# Editing a nanobody against APE_1753.1

The starting design is a nanobody modelled against the UPF0200 protein APE_1753.1 from Aeropyrum.

Target: MASPNRLIVAVTGLPGSGKSVVARIVAEELGLEVKVMGDVVREETVRRGLEPTPENVERVARMLREELGRAAVAKLLAERLEPGRSYVLDGLRSVEEAEVLARAGWRVFIIGVYAPRKQRLERLMRRRRSGETLWEVLELRDASNIELGVGEALALSDYLIVNTGSLEDLEFEARRAARVAICGGDP

Starting nanobody: QVQLVESGGGSVQAGGSLRLSCAASGNISIIYAMGWFRQGPGKEREGVASIITSNGYTYYTDSVKGRFTISQDNAKNTIYLQMNSLKPEDTAMYFCAGRRDSDFGFLDPGNYDYWGRGTQVTVSS

Predicted starting complex, target first:
Amino acid sequence: MASPNRLIVAVTGLPGSGKSVVARIVAEELGLEVKVMGDVVREETVRRGLEPTPENVERVARMLREELGRAAVAKLLAERLEPGRSYVLDGLRSVEEAEVLARAGWRVFIIGVYAPRKQRLERLMRRRRSGETLWEVLELRDASNIELGVGEALALSDYLIVNTGSLEDLEFEARRAARVAICGGDP
Amino acid sequence: QVQLVESGGGSVQAGGSLRLSCAASGNISIIYAMGWFRQGPGKEREGVASIITSNGYTYYTDSVKGRFTISQDNAKNTIYLQMNSLKPEDTAMYFCAGRRDSDFGFLDPGNYDYWGRGTQVTVSS
């Protein structure tokens, strides 16, 4: 049986894609705990005695990559997860991270969540003050995530959700993806 | 639909305390984090405090550190802001907000998807 037996459903996508919604709906559907990859870096930042500001979190993320390699966050996570439990990961950034978790004993199922850049930008614009260059901020965030490996993770995902519809459509697709994940990875 | 309803605002003398509450209802399972924001007269809305609902991690703007505490009661889908040692510059409309997204900073109002109508806090000297 998949749900209590070392399954990780890892959700990947660019900022604003809807990946965090998918992660929570999958977790709700399967009765699993969500781990947010960014939270691992924030926890480590605090452990190192630093305020978890965006600047410090990014600095610690870079230091971790220098110390432990490109999949550093996944290595830390694997040390902190309980063996024999299943999880949903919000924010897988590379296939190498999935490989680390697989070598640690989990069956990893990757859900990619794609939304076009125009739609992601529209989702981010509603609360912004006039004069902000939001698209430049999004471009920088996309470039960083792609450099980390999100593009490859999307391309090699076990299930791809194309988020171009309503929130209700996304929730429906997330539940479908969850059912596929527990059936042994048969897309 | 997510609805956020603030309460607990009011008038207080400088040095006093207030506790704000924000009850969330509707499709709350998709909320990653919640926070308090404020907008003073003639000023832009700014982040005050935020909390990641799953693990309880908190963030504060510098001007409120040590004086304000954000907390949550997940059984009631409610967050609180305990405001101590209030100063006249804390006078503002205080808004509760919720977000779905885990990717961006926690004190930027532009990263929040759902907003309450606000509750007024007035601190007299």

Residues are numbered sequentially along each chain, without an antibody numbering scheme. The binder's CDR3 runs from the target's P15, K19 and S20 across to its R127 and R128. CDR1 lies against target residues I25, V36, D39 and R42, while CDR2 reaches the target's D39, E43 and P52. All structures and effects here are predictions from a model, with no experiment behind them.

Each mutant is made from the working design, the best so far, and compared with it.

## CDR3 and the target's basic residues

Binder D103 rests against the target's P15 and forms a salt bridge with its K19, while binder G110 only grazes target L124, R127 and R128. What happens with D to Y at position 103 and G to E at position 110?

Result: Predicted affinity falls steeply, and the model cannot place the binder reliably. Tyrosine cannot replace the charge pairing with K19, which is a plausible cause, but the two edits cannot be separated.

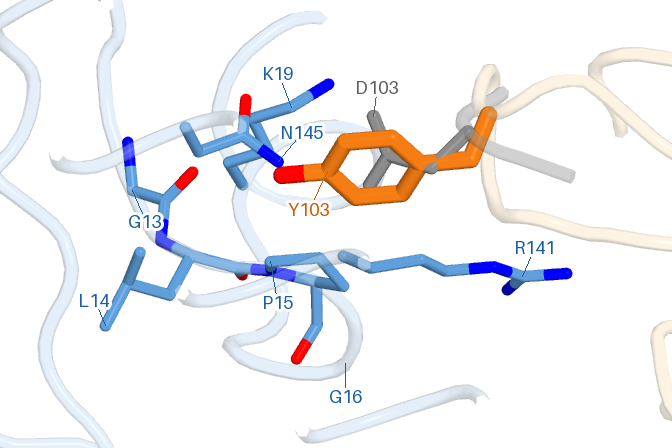
D to Y at position 103 near target P15, K19 and R141, with the old side chain gray, the new one orange and target residues blue. Only one of the repeated predictions is pictured each time, with dashes for its possible hydrogen bonds; the discussion ignores those that don't recur across predictions.

Binder D108 forms a salt bridge with the target's R128. What does D to A at position 108 do?

Result: The edit is predicted to destabilize the complex severely, leaving no trustworthy pose. Alanine has no carboxylate to offer the arginine, so this charge pair probably anchors CDR3.

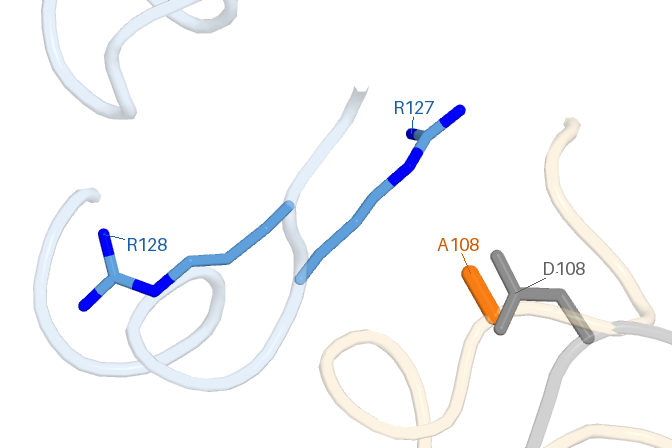
D to A at position 108, beside target R127 and R128.

Binder D113 brushes the target's R126, and binder Y114 brushes its L167. How does the complex respond to D to I at position 113 with Y to H at position 114?

Result: The predicted effect is strongly negative, and the binder's placement becomes uncertain. Such faint contacts do not explain so large a change.

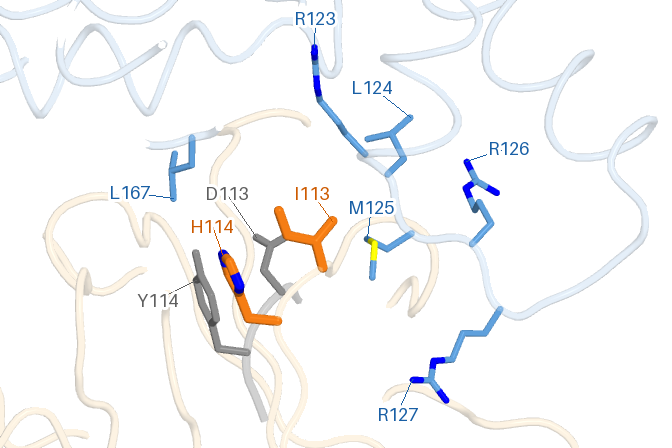
D to I at position 113 and Y to H at position 114, with target R126, R127 and L167.

Binder N111 hydrogen-bonds to the target's R128. What follows from N to F at position 111?

Result: Predicted affinity stays about level, and the edit is not kept. F111 lies against target L124, which binder F104 stops touching, and binder D101 gains a hydrogen bond to the backbone of target G16. The gains and losses may simply cancel.

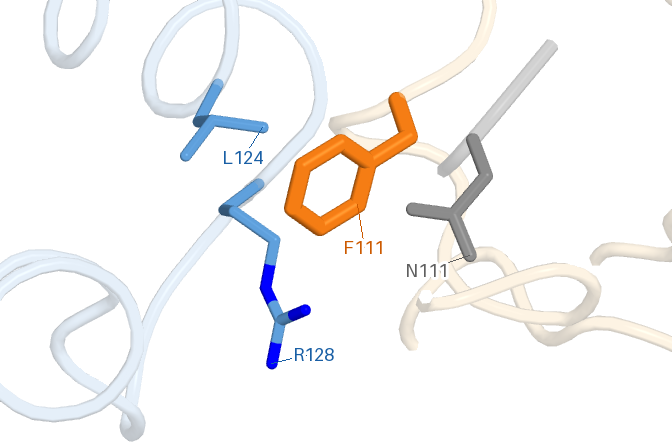
N to F at position 111, with target L124 and R128.

Binder P109 has no consistent contact with the target. What about P to D at position 109?

Result: The modelled interface is essentially unchanged. The aspartate only skims target R127 and R128, apparently too loosely placed to form a salt bridge. The starting design remains the working design.

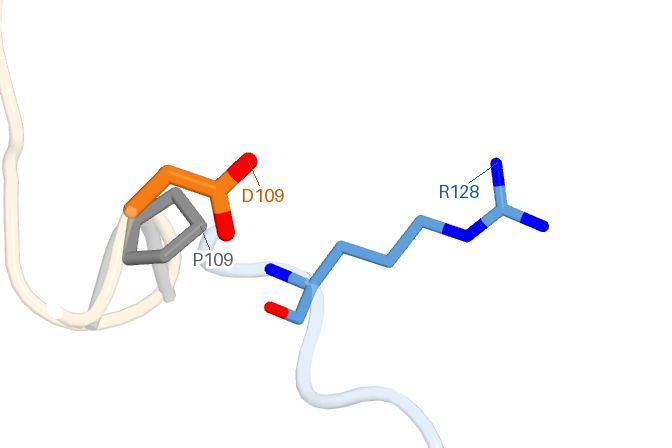
P to D at position 109, near target R128.

## CDR1, CDR2 and the end of CDR3

In CDR1, Y32 sits against the target's R24 and V36 and hydrogen-bonds to its D39 and R42. What is the effect of Y to F at position 32?

Result: The modelled interface deteriorates sharply, with no dependable pose. Phenylalanine lacks only the hydroxyl, which suggests that hydrogen bonding to those charged residues matters and the ring alone is not enough.

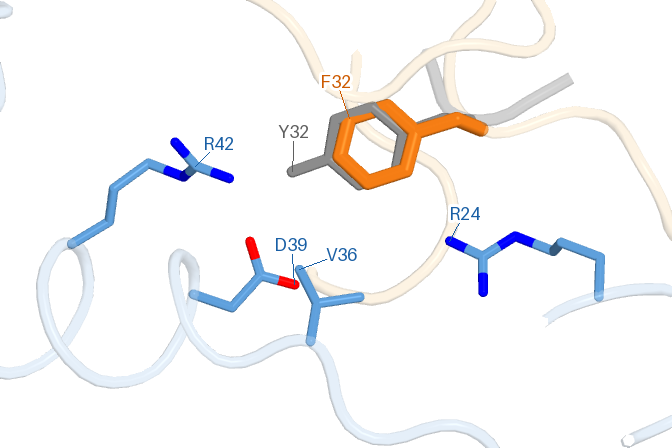
Y to F at position 32, among target R24, V36, D39 and R42.

In CDR2, N55 hydrogen-bonds to the target's D39. How does N to G at position 55 fare?

Result: Predicted affinity falls. G55 makes no lasting contact. Binder Y59 picks up target P54, but binder I30 leaves target I25, and binder F104 leaves target P15 and L124. The amide may help seat the whole binder, and glycine could also loosen the loop.

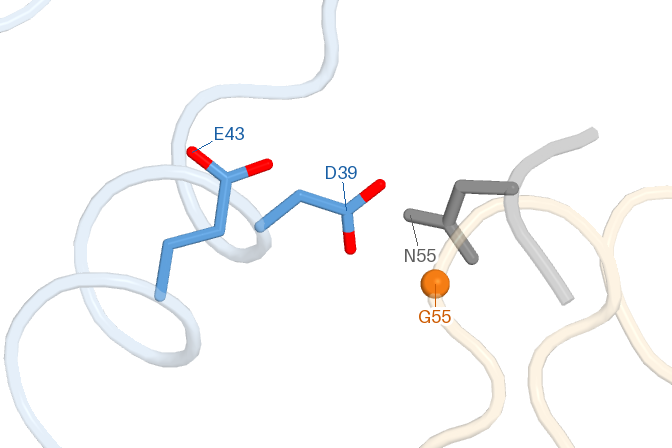
N to G at position 55, with target D39 and E43.

Binder D113, as before, lies at the fringe of the target's R126. What does D to M at position 113 do alone?

Result: The predicted effect is heavily negative, and no reliable pose emerges. Both hydrophobic replacements here accompany a large loss, this one with no second edit. The contacts do not say why, though a polar residue may support the shape of CDR3.

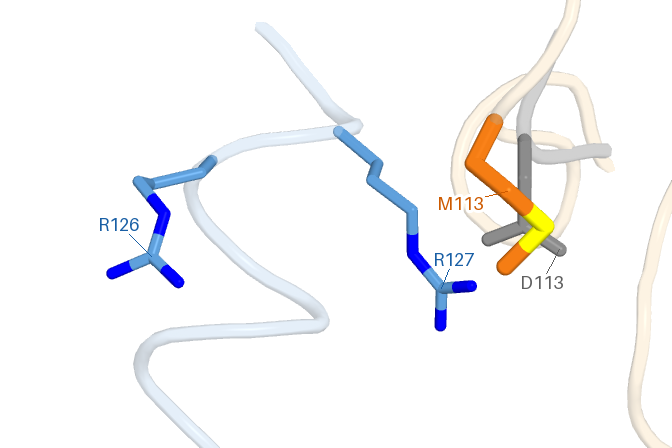
D to M at position 113, near target R126 and R127.

## Along the target's helices

In CDR1, I30 rests on the target's helical I25. What comes of I to L at position 30?

Result: Predicted affinity rises, and this mutant becomes the working design. L30 still meets I25. Binder S102 gains a hydrogen bond to target K19, while binder N27 loses its bond to target E171. Leucine's branching may fit the helix surface better, although the contacts do not settle this.

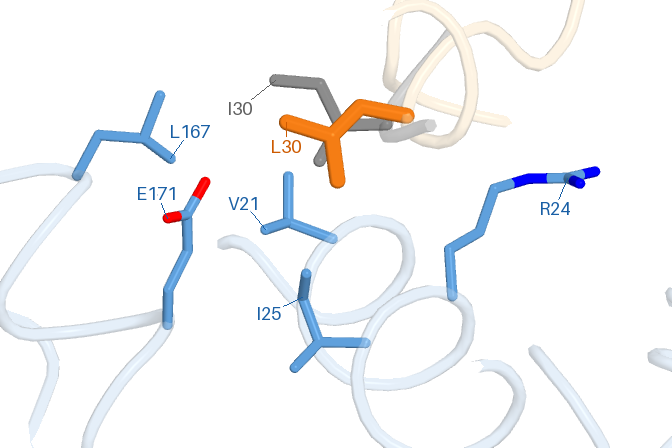
I to L at position 30, with target V21, R24 and I25.

Binder Y57 now lies along the target's R42 and E43. What happens with Y to I at position 57?

Result: The edit is predicted to stabilize the complex and is carried forward. I57 keeps both neighbours and adds target V46 and P52, and binder N55 now touches and hydrogen-bonds to target E43. Binder Y59 and S102 lose hydrogen bonds to target R42 and K19 respectively, and binder F104 leaves target P15. A compact, branched side chain seems to suit the nonpolar patch between helix and loop.

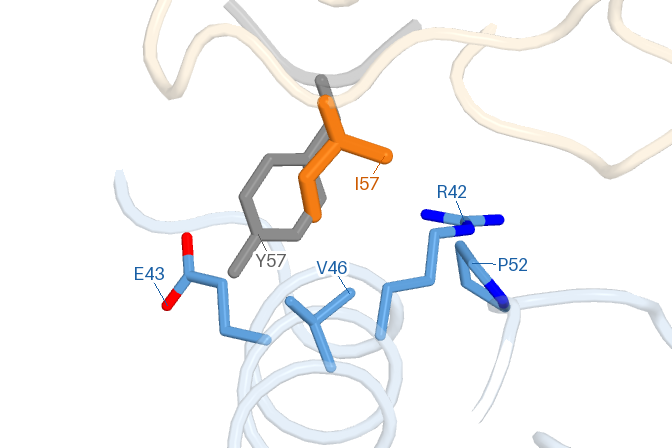
Y to I at position 57, among target R42, E43, V46 and P52.

Binder Y59 leans on the target's P52 and hydrogen-bonds to its backbone, while binder N111 now only grazes target R127 and R128. How do Y to L at position 59 and N to F at position 111 fare together?

Result: The modelled interface improves, and both edits join the working design. L59 lies against target E51 and T53, and F111 against target L124 and L134. In CDR3, D101 bonds to the backbone of target G16, while D103 meets target P15 and bonds through its backbone to target R42. Covering the two leucines plausibly helps, but F111 was neutral in the starting design and L59 is never tried alone, so neither can take the credit.

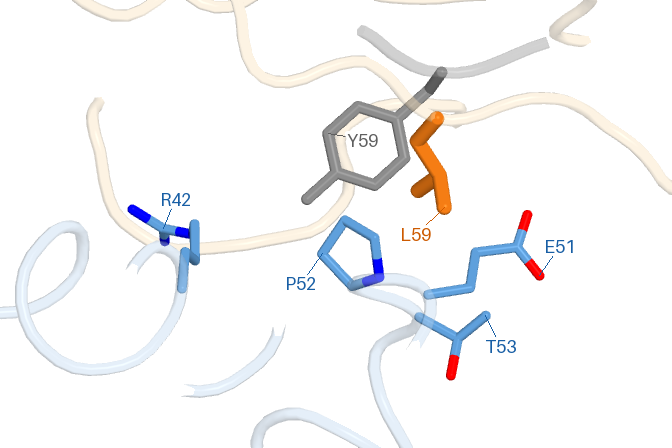
Y to L at position 59, with target E51, P52 and T53.

## CDR3 and its surroundings

Binder P109 now sits just within reach of the target's R127. What does P to F at position 109 bring?

Result: Predicted affinity hardly moves, so proline stays. The ring settles against target R127 and R128, but binder F111 loses target L134, perhaps trading one contact for another.

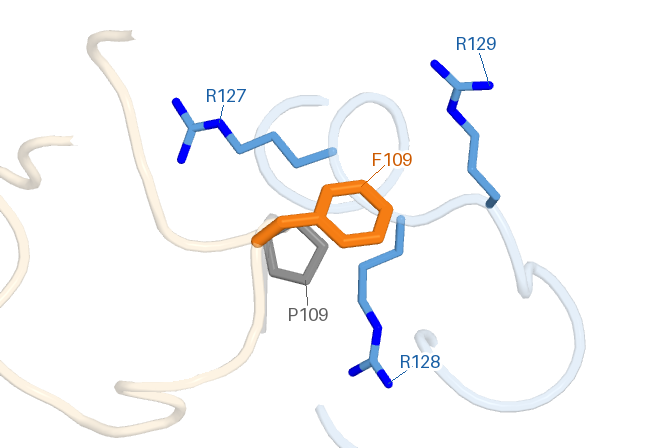
P to F at position 109, beside target R127, R128 and R129.

Binder D103 touches the target's P15, pairs with its K19 and bonds through the backbone to its R42. The backbone of binder G110 bonds to target R127. What of D to W at position 103 with G to W at position 110?

Result: The pair is predicted to destabilize the complex greatly. W103 contacts target P15 and L124, and W110 contacts target R126, but the salt bridge and both backbone bonds disappear, as does binder D101's bond to target G16. Both mutants with an aromatic residue at 103 suggest a need for the aspartate, though each also alters position 110.

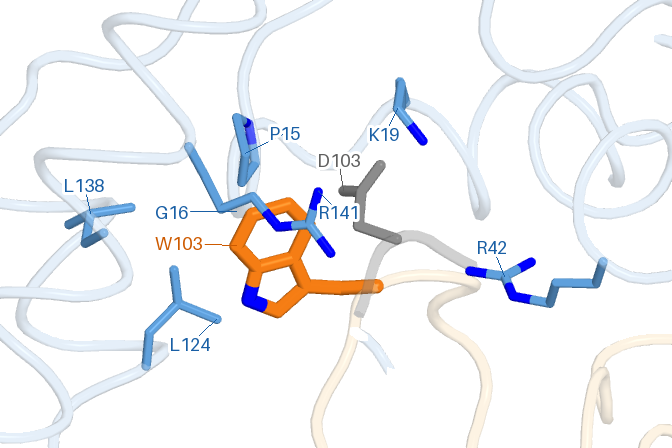
D to W at position 103, with target P15, K19, R42 and L124.

Binder N55 hydrogen-bonds to the target's E43, and binder G110 still holds target R127 through its backbone. What follows from N to S at position 55 and G to N at position 110?

Result: The predicted effect is negative. S55 scarcely reaches E43, and binder I57 loses target V46. N110 contacts target R127, R128 and L134 and bonds to the R128 backbone. Shortening residue 55 may be responsible, as the earlier glycine suggests, but the edits are not isolated.

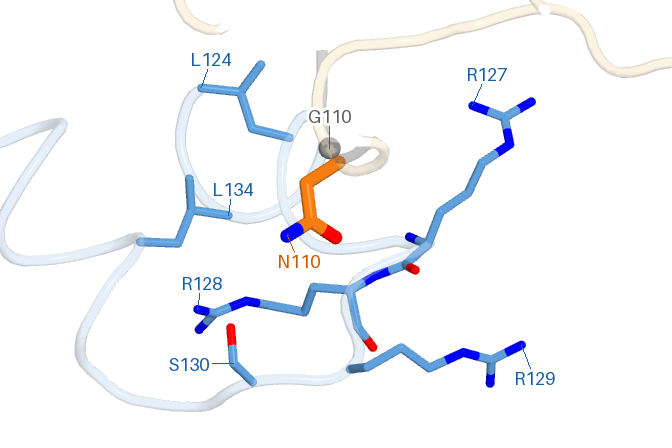
G to N at position 110, with target R127, R128 and L134.

Binder S102 hydrogen-bonds to the target's S20 and D90, and its backbone bonds to target S20 and R42. Binder P109 grazes target R127. How do S to F at position 102 and P to Y at position 109 turn out?

Result: The modelled interface deteriorates. F102 presses against target K19, V36, D90 and G91 and keeps the bond to R42, but the bonds to S20 and D90 vanish. Y109 remains peripheral. Since other edits at 109 were neutral, a bulky ring in serine's polar niche is the likelier cause, though unproven.

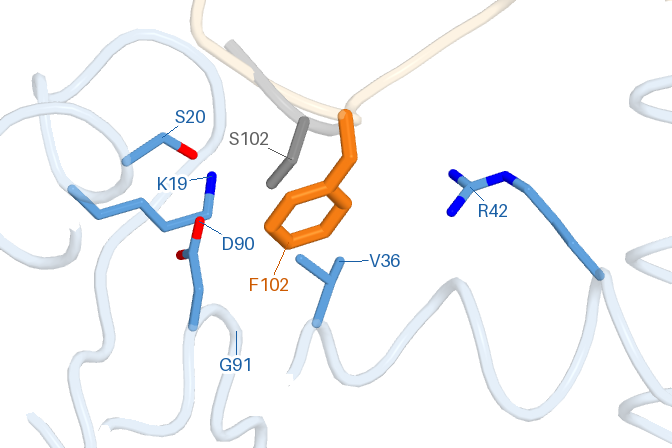
S to F at position 102, among target K19, S20, V36 and D90.

Binder F111 covers the target's L124 and L134, and binder D113 now forms a salt bridge with target R127. What is the effect of F to L at position 111 with D to N at position 113?

Result: Predicted affinity is about the same, and the working design stands. L111 keeps only L124, and N113 has no persistent contact. The salt bridge therefore looks dispensable here. Asparagine may be tolerated because, unlike isoleucine or methionine, it retains aspartate's size and polarity.

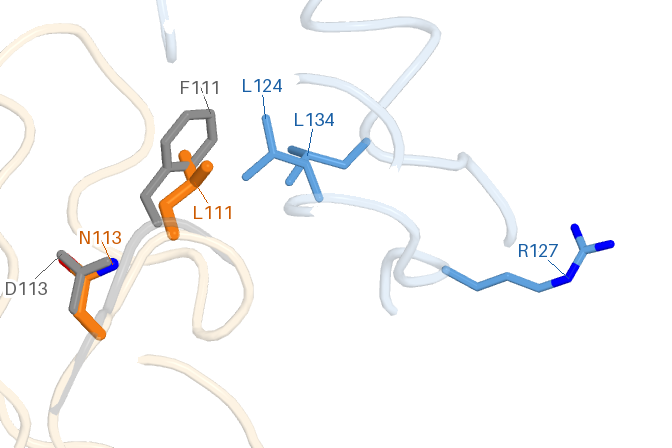
F to L at position 111 and D to N at position 113, with target L124, R127 and L134.

Binder G110 offers the target's R127 only a backbone hydrogen bond. What does G to R at position 110 do?

Result: The predicted effect is neutral, and the edit is not adopted. R110 lies against target R128 and L134, and its backbone bond shifts to R128. Repulsion between the arginines, and binder D108's reduced contact with R128, may offset the added surface. A large side chain can evidently fit here.

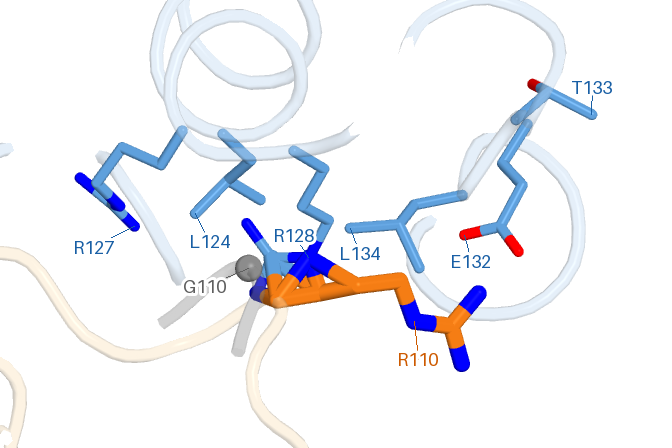
G to R at position 110, near target R127, R128 and L134.

## The whole interface

The best design carries I to L at position 30, Y to I at position 57, Y to L at position 59 and N to F at position 111. Its predicted affinity is far above that of the start, and the model places it with confidence.

Final nanobody: QVQLVESGGGSVQAGGSLRLSCAASGNISLIYAMGWFRQGPGKEREGVASIITSNGITLYTDSVKGRFTISQDNAKNTIYLQMNSLKPEDTAMYFCAGRRDSDFGFLDPGFYDYWGRGTQVTVSS

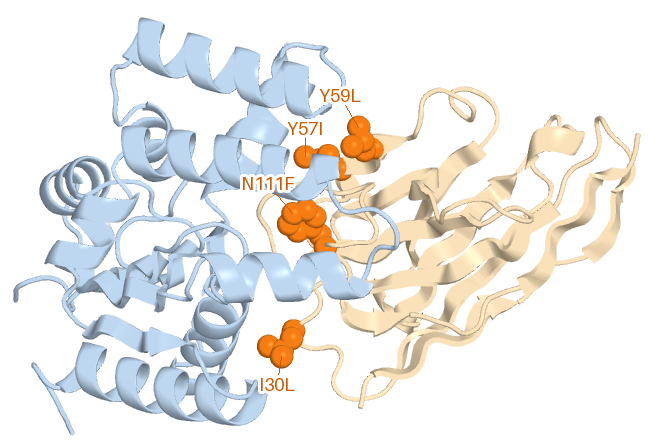
The final complex, with the target pale blue, the binder pale orange and side chains that differ from the start as orange spheres.

The predictions favor a binder that preserves its polar anchors. The clearest are Y32, with its hydroxyl at the target's D39 and R42, and D108, paired with target R128. N55 also matters, supplying an amide to target D39 or E43. Evidence from paired edits supports a small polar S102 by target S20 and D90, and an acidic D103 by target K19.

Around these anchors, the predictions favor aliphatic side chains: leucine at 30 against target I25, and isoleucine at 57 against target V46 and P52. Leucine at 59, by target E51 and T53, and phenylalanine at 111, over target L124 and L134, are favored as a pair, although leucine also appears tolerable at 111.

They argue against stripping polar groups from the anchors, shortening residue 55, placing hydrophobic residues at 113 and, less certainly, putting aromatic rings at 102 or 103. Extra contact from positions 109 and 110 with the target's arginine-rich edge brings no predicted gain.